A tyrosine, seated beside a glutamate where a helix gives way to a loop, is the landmark of this site on an archaeal HTH cro/C1-type domain-containing protein. The binder is a nanobody, and residues are numbered sequentially along each chain.

Target: MISKKESYDYVAAKFIPIVRSKAAMVLFSEYGLTQQSISKMLGVSQAEVSKYLSGKGTKDEGIKISDRDIEAFAQSIVIKDEYNAQKIVCGICPKGASKSCHIMIK

Starting nanobody: EVQLAESGGGLVEPGGSLRLSCAASGRTFQILLLGWGRQAPGKQRELVATILAAGTTYYVDSVKGRFTISRDNAKNTVYLQMNSLKPEDTAVYYCNAIVLDSDLDTEDSWGQGTQVTVSS

Structure prediction before any mutation:
């Protein structure tokens, strides 16, 4: 049983960083974007992007996110479809935290 | 801004094949994605195939196994090979490009379209 506050803290501290890390890897490897461009697109620092790409980012703590969902999310970021980007994040958000996943990614 | 010119559309029998071409020209900074969309009469445009800068491809389920997207970087051209065509593939097909400009902003560009008609 998860309170609204605990659900928000989990989403902000664990889930969203994992999504960002996986998206950064797709943007780098599949789109050929620089770390500067990825930083601007994801709204995170270049230092964070560097950590994501070096494998020193967020550990995968049992959170299962399909490659297809991450690829769709990355594409939505590239085409500036904020609604679809948020929809994808909310759709893969862990059970009991879905309302807390209205955190804007960018 | 990128200019996109499609060609290769036409009338074909069910089960037939067509190859669409799209030449990209003009000022381009970095092409992130090239693709093909289509719009049937009375319907919204849908993206059917994309190819990313690294060569990864994506297809909507309705065309998987029948359509193949490819690109020739030397000619700045993207192709859509359409096999086993069905009447429901009848649409105007549009070339699409997503480019990154010098301000690190993306721009979405579409061509003028080429008609594909599949009928017996």
């Amino acid at each position: 049983m998860i309170s609204k506050k605990e659900s928000y803290d989990y989403v902000a501290a664990k889930f969203i960083p994992i999504v960002r890390s996986k998206a950064a890897m797709v943007l780098f490897s599949e789109y050929g974007l620089t770390q500067q461009s990825i930083s601007k697109m994801l709204g995170v620092s270049q230092a964070e992007v560097s950590k994501y790409l070096s494998g020193k980012g967020t550990k995968d703590e049992g959170i299962k996110i399909s490659d297809r969902d991450i690829e769709a999310f990355a594409q939505s970021i590239v085409i500036k479809d904020e609604y679809n980007a948020q929809k994808i994040v909310c759709g893969i958000c862990p059970k009991g935290a879905s309302k807390s996943c209205h955190i804007m990614i960018k | 801004e990128v200019q996109l010119a499609e060609s290769g559309g036409g009338l074909v029998e069910p089960g037939g094949s067509l190859r669409l071409s799209c030449a990209a020209s003009g000022r381009t900074f970095q092409i992130l994605l090239l693709g093909w969309g289509r719009q049937a009469p009375g319907k919204q445009r849908e993206l059917v195939a994309t190819i990313l800068a690294a060569g990864t491809t994506y297809y909507v389920d309705s065309v998987k196994g029948r359509f193949t997207i490819s690109r020739d970087n030397a000619k700045n051209t993207v192709y859509l090979q359409m096999n086993s065509l069905k009447p429901e593939d009848t649409a105007v097909y549009y070339c699409n490009a997503i480019v990154l400009d010098s301000d690190l902003d993306t721009e979405d560009s579409w061509g003028q379209g080429t008609q594909v008609t599949v009928s017996s």

All structures here, and the effects of all edits, are computed rather than measured. The starting design has no reliable placement on the target, and it is the running best until a variant beats it.

## Positions 33 and 56

What happens when the binder takes Leu33 to Phe in CDR1 and Thr56 to Asn in CDR2, with no established partner for either old residue? Predicted affinity falls. Neither the aromatic ring nor the amide can be placed with confidence, so no contact explains the loss.

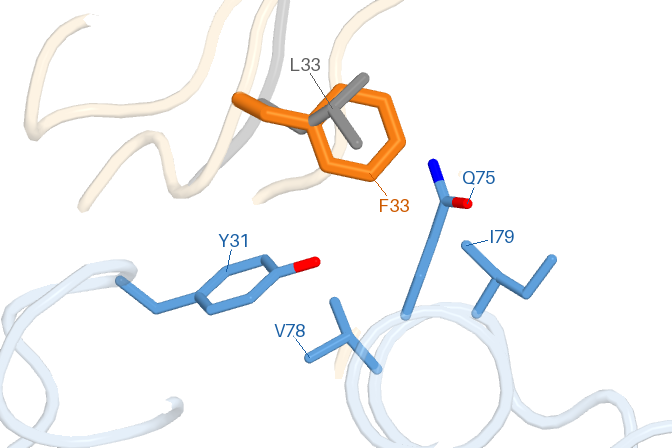
Binder Leu33 to Phe, with the old side chain gray, the new one orange, and target Tyr31, Gln75, Val78 and Ile79 blue. The close-ups each come from a single predicted structure, whose polar contacts are dashed; the description keeps to bonds found in a majority of the models.

## Two CDR2 threonines

How about Thr50 to Ser with Thr56 to Pro, where the old contacts are equally uncertain? The variant comes out behind in the prediction and remains unplaced. Proline restricts the backbone and may disturb the loop, but that is a guess.

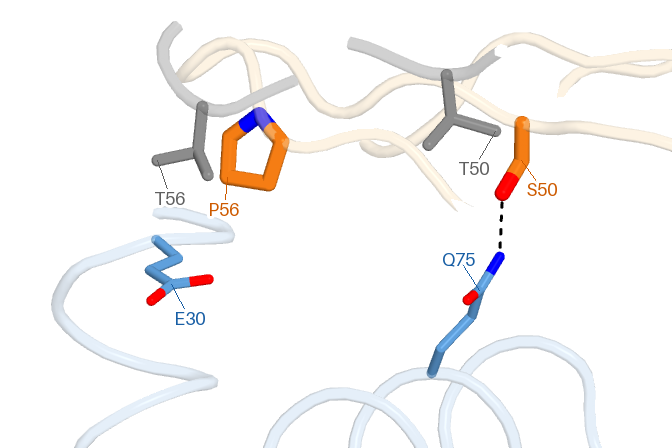
Binder Thr50 to Ser and Thr56 to Pro, with target Glu30 and Gln75.

## Positions 50 and 100

Suppose Thr50 to Ser is paired with Leu100 to Phe, at a CDR3 position that also lacks known partners: what then? This pair is expected to reduce affinity. No dependable pose emerges to show whether the lost methyl group or the added ring matters.

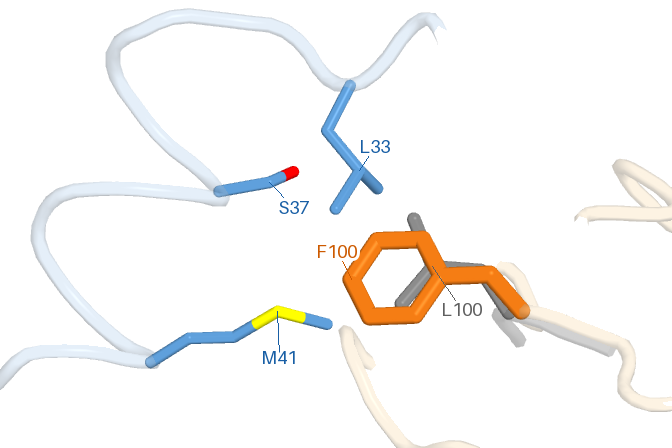
Binder Leu100 to Phe, with target Leu33, Ser37 and Met41.

## Two leucines

What if one unplaced leucine grows, Leu32 to Trp in CDR1, while another turns small and polar, Leu104 to Ser in CDR3? Predicted affinity decreases. The arrangement of the chains is still too uncertain to supply a reason.

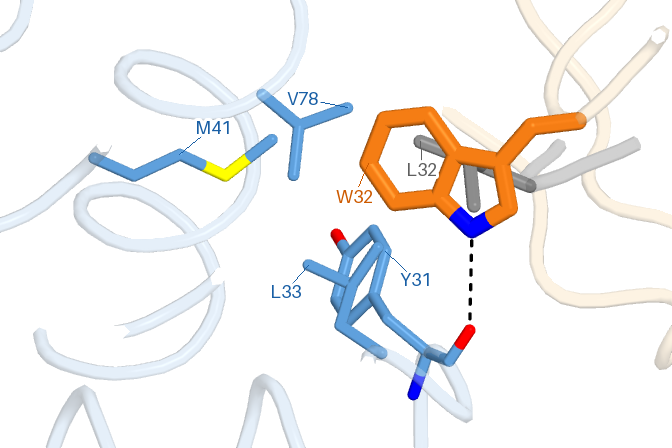
Binder Leu32 to Trp, with target Tyr31, Leu33, Met41 and Val78.

## Charge in CDR3

Asp103 to Tyr and Leu104 to Arg remove an acid and add a base where no contacts are yet defined. Which way does the prediction move? The variant comes out behind, with no trustworthy partner for either new side chain.

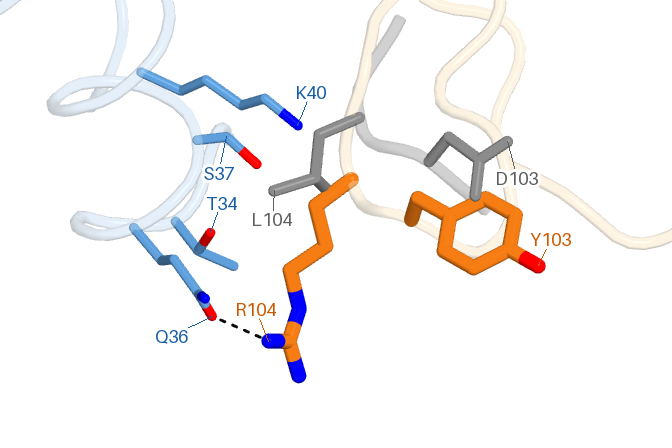
Binder Asp103 to Tyr and Leu104 to Arg, with target Thr34, Gln36, Ser37 and Lys40.

## Positions 53 and 105

What does extra bulk do at two other unplaced positions, through Ala53 to Met in CDR2 and Asp105 to Tyr in CDR3? It is expected to reduce affinity. The binder still finds no settled position, leaving the cause open.

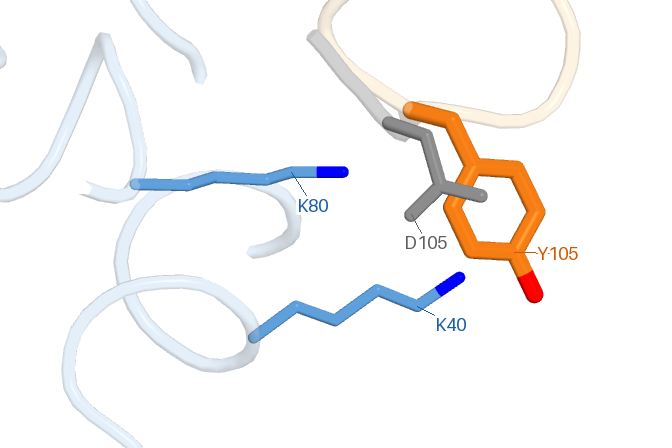
Binder Asp105 to Tyr, with target Lys40 and Lys80.

## Positions 104 and 105

And smaller side chains, Leu104 to Val with Asp105 to Ser, in that unresolved stretch of CDR3? Predicted affinity falls, again without a pose to interpret. The starting design remains the running best.

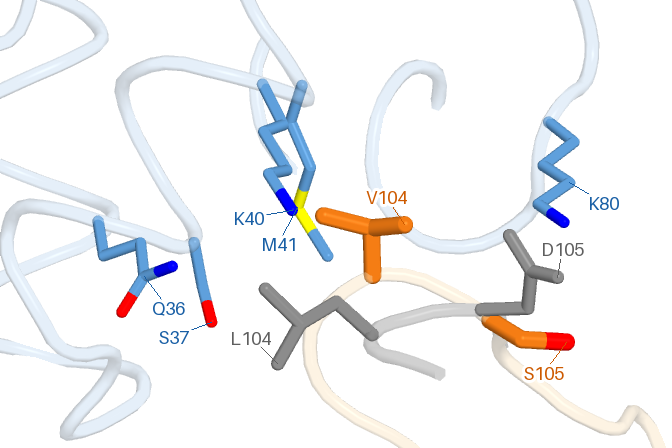
Binder Leu104 to Val and Asp105 to Ser, with target Gln36, Lys40 and Lys80.

## Positions 56 and 58

What follows from Thr56 to Lys and Tyr58 to Gln, replacing CDR2 residues with no assigned contacts? Predicted affinity rises, and both edits enter the running best.

A credible pose now appears. Binder Lys56 forms salt bridges with target Glu30 and Glu71, while binder Gln58 grazes target Glu71 and Gln75. A positive charge between these acids plausibly anchors the loop, something Asn and Pro could not offer, although the paired edits cannot be credited separately.

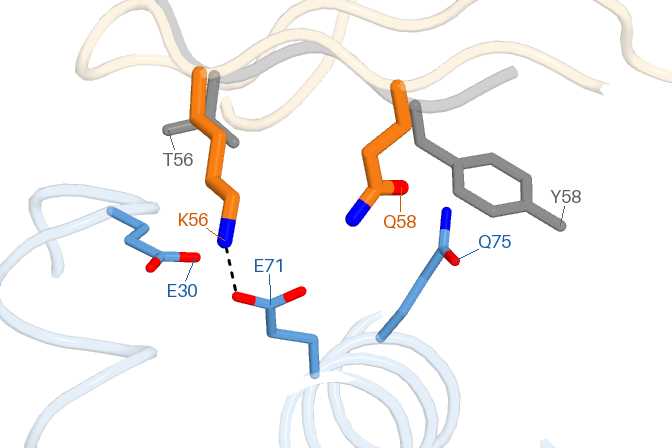
Binder Thr56 to Lys and Tyr58 to Gln, with target Glu30, Glu71 and Gln75.

## Positions 56 and 106

Binder Lys56 bridges those glutamates, and Thr106 in CDR3 rests against target Val78, hydrogen bonding to its backbone. How do Lys56 to Arg and Thr106 to Tyr fare? Predicted affinity falls sharply, and the pose becomes unreliable. Arginine keeps the charge but changes its geometry, and tyrosine may be too large to keep the backbone bond. Either could be responsible.

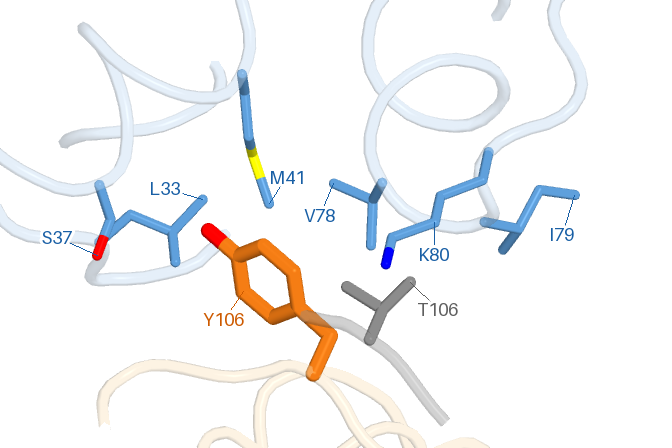
Binder Thr106 to Tyr, with target Met41, Val78, Ile79 and Lys80.

## Positions 98 and 103

In CDR3, Ile98 lies against target Ile79, and Asp103 has a backbone hydrogen bond with target Lys40. What comes of Ile98 to Asp and Asp103 to Gly? The variant comes out far behind in the prediction and loses its defined placement. A charge against a hydrophobic side chain is probably costly, and glycine may also loosen the loop.

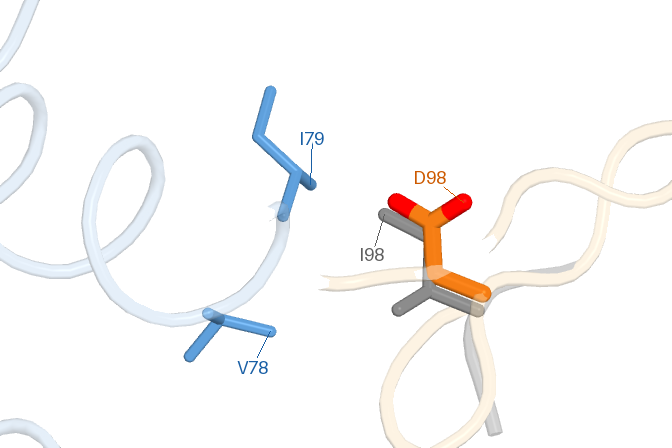
Binder Ile98 to Asp, laid onto the earlier design's pose, with target Val78 and Ile79.

## Positions 103 and 104

With binder Asp103 bonded to target Lys40 and binder Leu104 touching target Gln36, what do Asp103 to Ser and Leu104 to Ile change? Predicted affinity is about the same, so the running best stands. Ser103 has no consistent partner, Ile104 leans on target Lys40, and binder Asp105 loses its salt bridge to that lysine. The new packing may offset the losses, or these contacts may count for little.

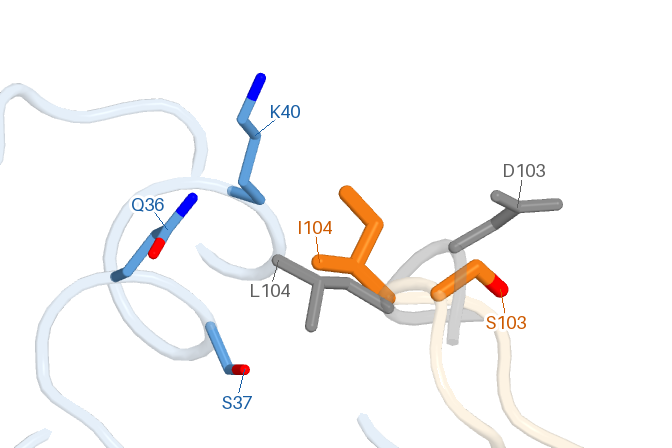
Binder Asp103 to Ser and Leu104 to Ile, with target Gln36, Ser37 and Lys40.

## Positions 52 and 53

Leu52 and Ala53 in CDR2 both sit against the landmark, target Tyr31. What happens when both grow, Leu52 to Phe and Ala53 to Leu? Predicted affinity decreases steeply, and no clear pose survives. Crowding around the tyrosine is a reasonable inference, though either edit could cause it.

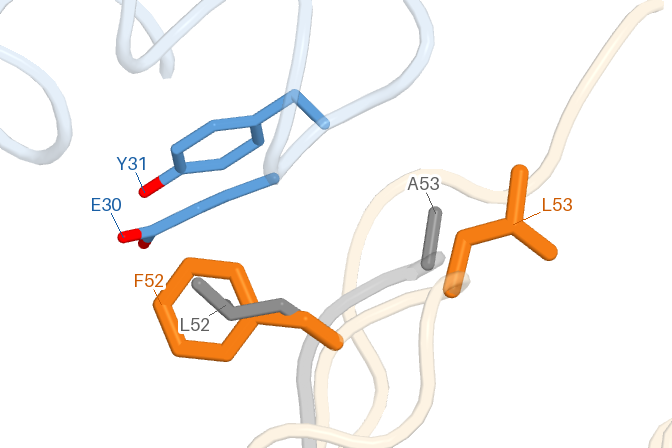
Binder Leu52 to Phe and Ala53 to Leu, with target Glu30 and Tyr31.

## Positions 32 and 53

Binder Leu32 meets target Leu33, and binder Ala53 meets target Tyr31. Where do Leu32 to Ile and Ala53 to Tyr lead? They are expected to reduce affinity, and the placement turns uncertain. Met, Leu and Tyr at binder position 53 have all appeared in losing variants, which suggests limited room, but none was tried alone.

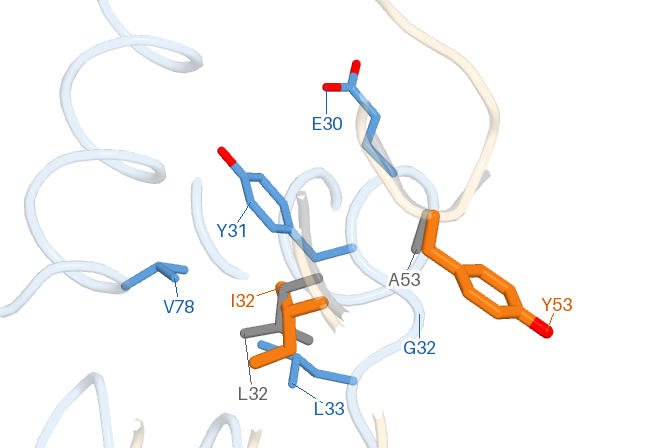
Binder Leu32 to Ile and Ala53 to Tyr, with target Glu30, Tyr31, Leu33 and Val78.

## Positions 105 and 106

Binder Asp105 pairs with target Lys40 and Lys80, while binder Thr106 holds target Val78. What is the effect of Asp105 to Glu and Thr106 to Gln? Predicted affinity increases, and both edits are carried forward.

Glu105 keeps the salt bridges. Gln106 lies along target Met41 and Lys80 and hydrogen bonds to the backbone of target Ile77 and Val78, and binder Leu32 gains contact with that valine. The longer, flexible side chains probably reach the end of the target helix more comfortably while keeping their polar character.

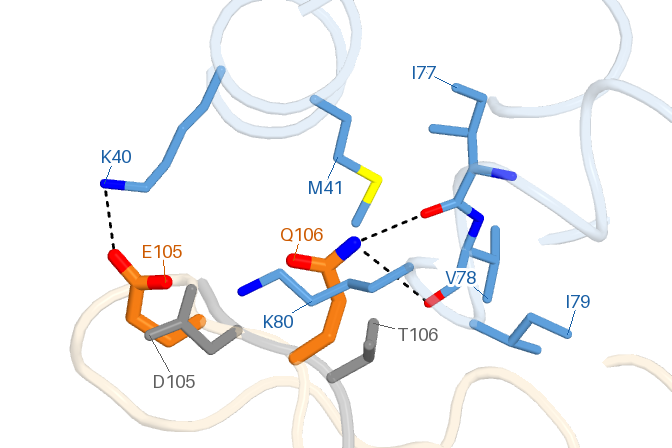
Binder Asp105 to Glu and Thr106 to Gln, with target Lys40, Met41, Ile77, Val78 and Lys80.

## Positions 54 and 100

Ala54 in CDR2 nestles against target Glu30, their backbones hydrogen bonded, and Leu100 in CDR3 only brushes target Leu33, Ser37 and Met41. What do Ala54 to Ser and Leu100 to Thr bring? Predicted affinity falls a long way, and the pose is no longer dependable. Each edit adds a hydroxyl, which might disturb the close approach of CDR2 or suit the largely nonpolar patch under CDR3 poorly.

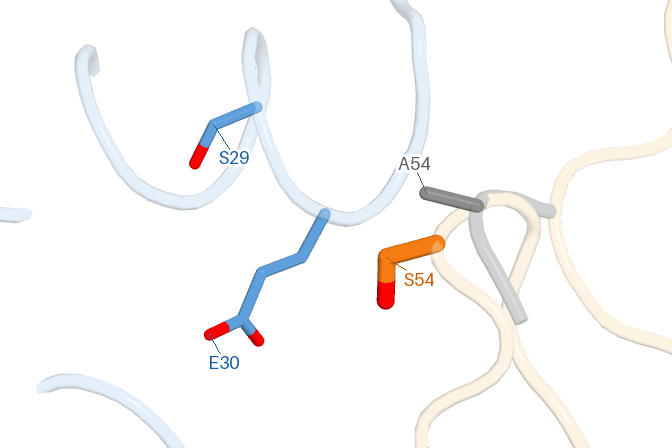
Binder Ala54 to Ser, with target Ser29 and Glu30.

## Positions 52 and 98

Binder Leu52 now contacts target Glu30 and Tyr31, and binder Ile98 contacts target Val78 and Ile79. How does a variant with Leu52 to Asn and Ile98 to Val compare? It comes out ahead in the prediction and becomes the running best.

Asn52 stays against target Tyr31 and hydrogen bonds to target Glu30, while Val98 only skims its old partners. Elsewhere, binder Gln30 gains a hydrogen bond to the backbone of target Tyr31, and binder Thr50 both touches and hydrogen bonds to target Gln75. An amide probably suits the neighboring acid better than leucine does, and valine, unlike aspartate, keeps position 98 nonpolar. Their separate shares are unknown.

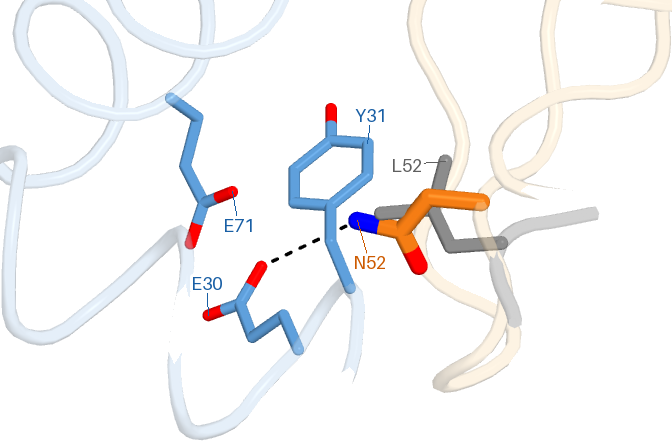
Binder Leu52 to Asn, with target Glu30, Tyr31 and Glu71.

## What this target wants

The best design overall carries Leu52 to Asn, Thr56 to Lys, Tyr58 to Gln, Ile98 to Val, Asp105 to Glu and Thr106 to Gln. Together they are expected to enhance affinity greatly over the start, and the interface is predicted with confidence.

Final nanobody: EVQLAESGGGLVEPGGSLRLSCAASGRTFQILLLGWGRQAPGKQRELVATINAAGKTQYVDSVKGRFTISRDNAKNTVYLQMNSLKPEDTAVYYCNAVVLDSDLEQEDSWGQGTQVTVSS

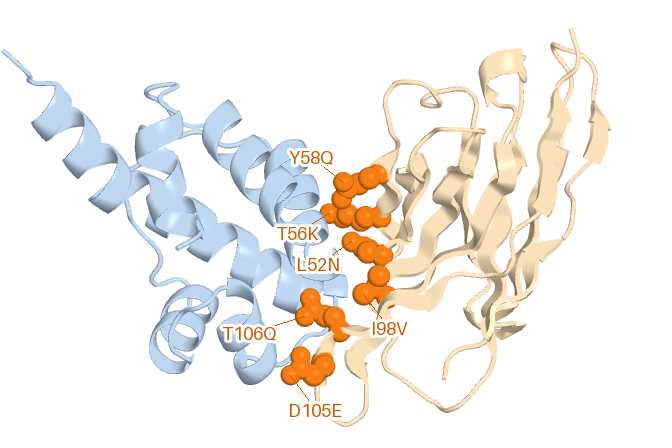
The final complex, with the target pale blue, the binder pale orange, and side chains that differ from the start as orange spheres.

In CDR2, the predictions favor polar partners for the target's acidic patch: lysine at 56 between target Glu30 and Glu71, asparagine at 52 beside target Glu30 and Tyr31, and threonine at 50 and glutamine at 58 against target Gln75. In CDR3, they favor an acid at 105, whose final salt bridge is to target Lys40, and a long amide at 106 reaching the backbone of target Ile77 and Val78. Between these polar anchors, binder Leu32 and Leu100 cover target Leu33, and binder Gln30 bonds to the backbone of target Tyr31 and Gly32.

The predictions disfavor variants with added bulk at binder positions 52 and 53, a charge at 98, hydroxyls at 54 and 100, or arginine at 56 combined with tyrosine at 106. Because edits came in pairs, these are cautions about combinations. The favored pattern is compact side chains around the target's tyrosine, aliphatic ones over its hydrophobic patch, and long polar ones reaching its charges and exposed backbone.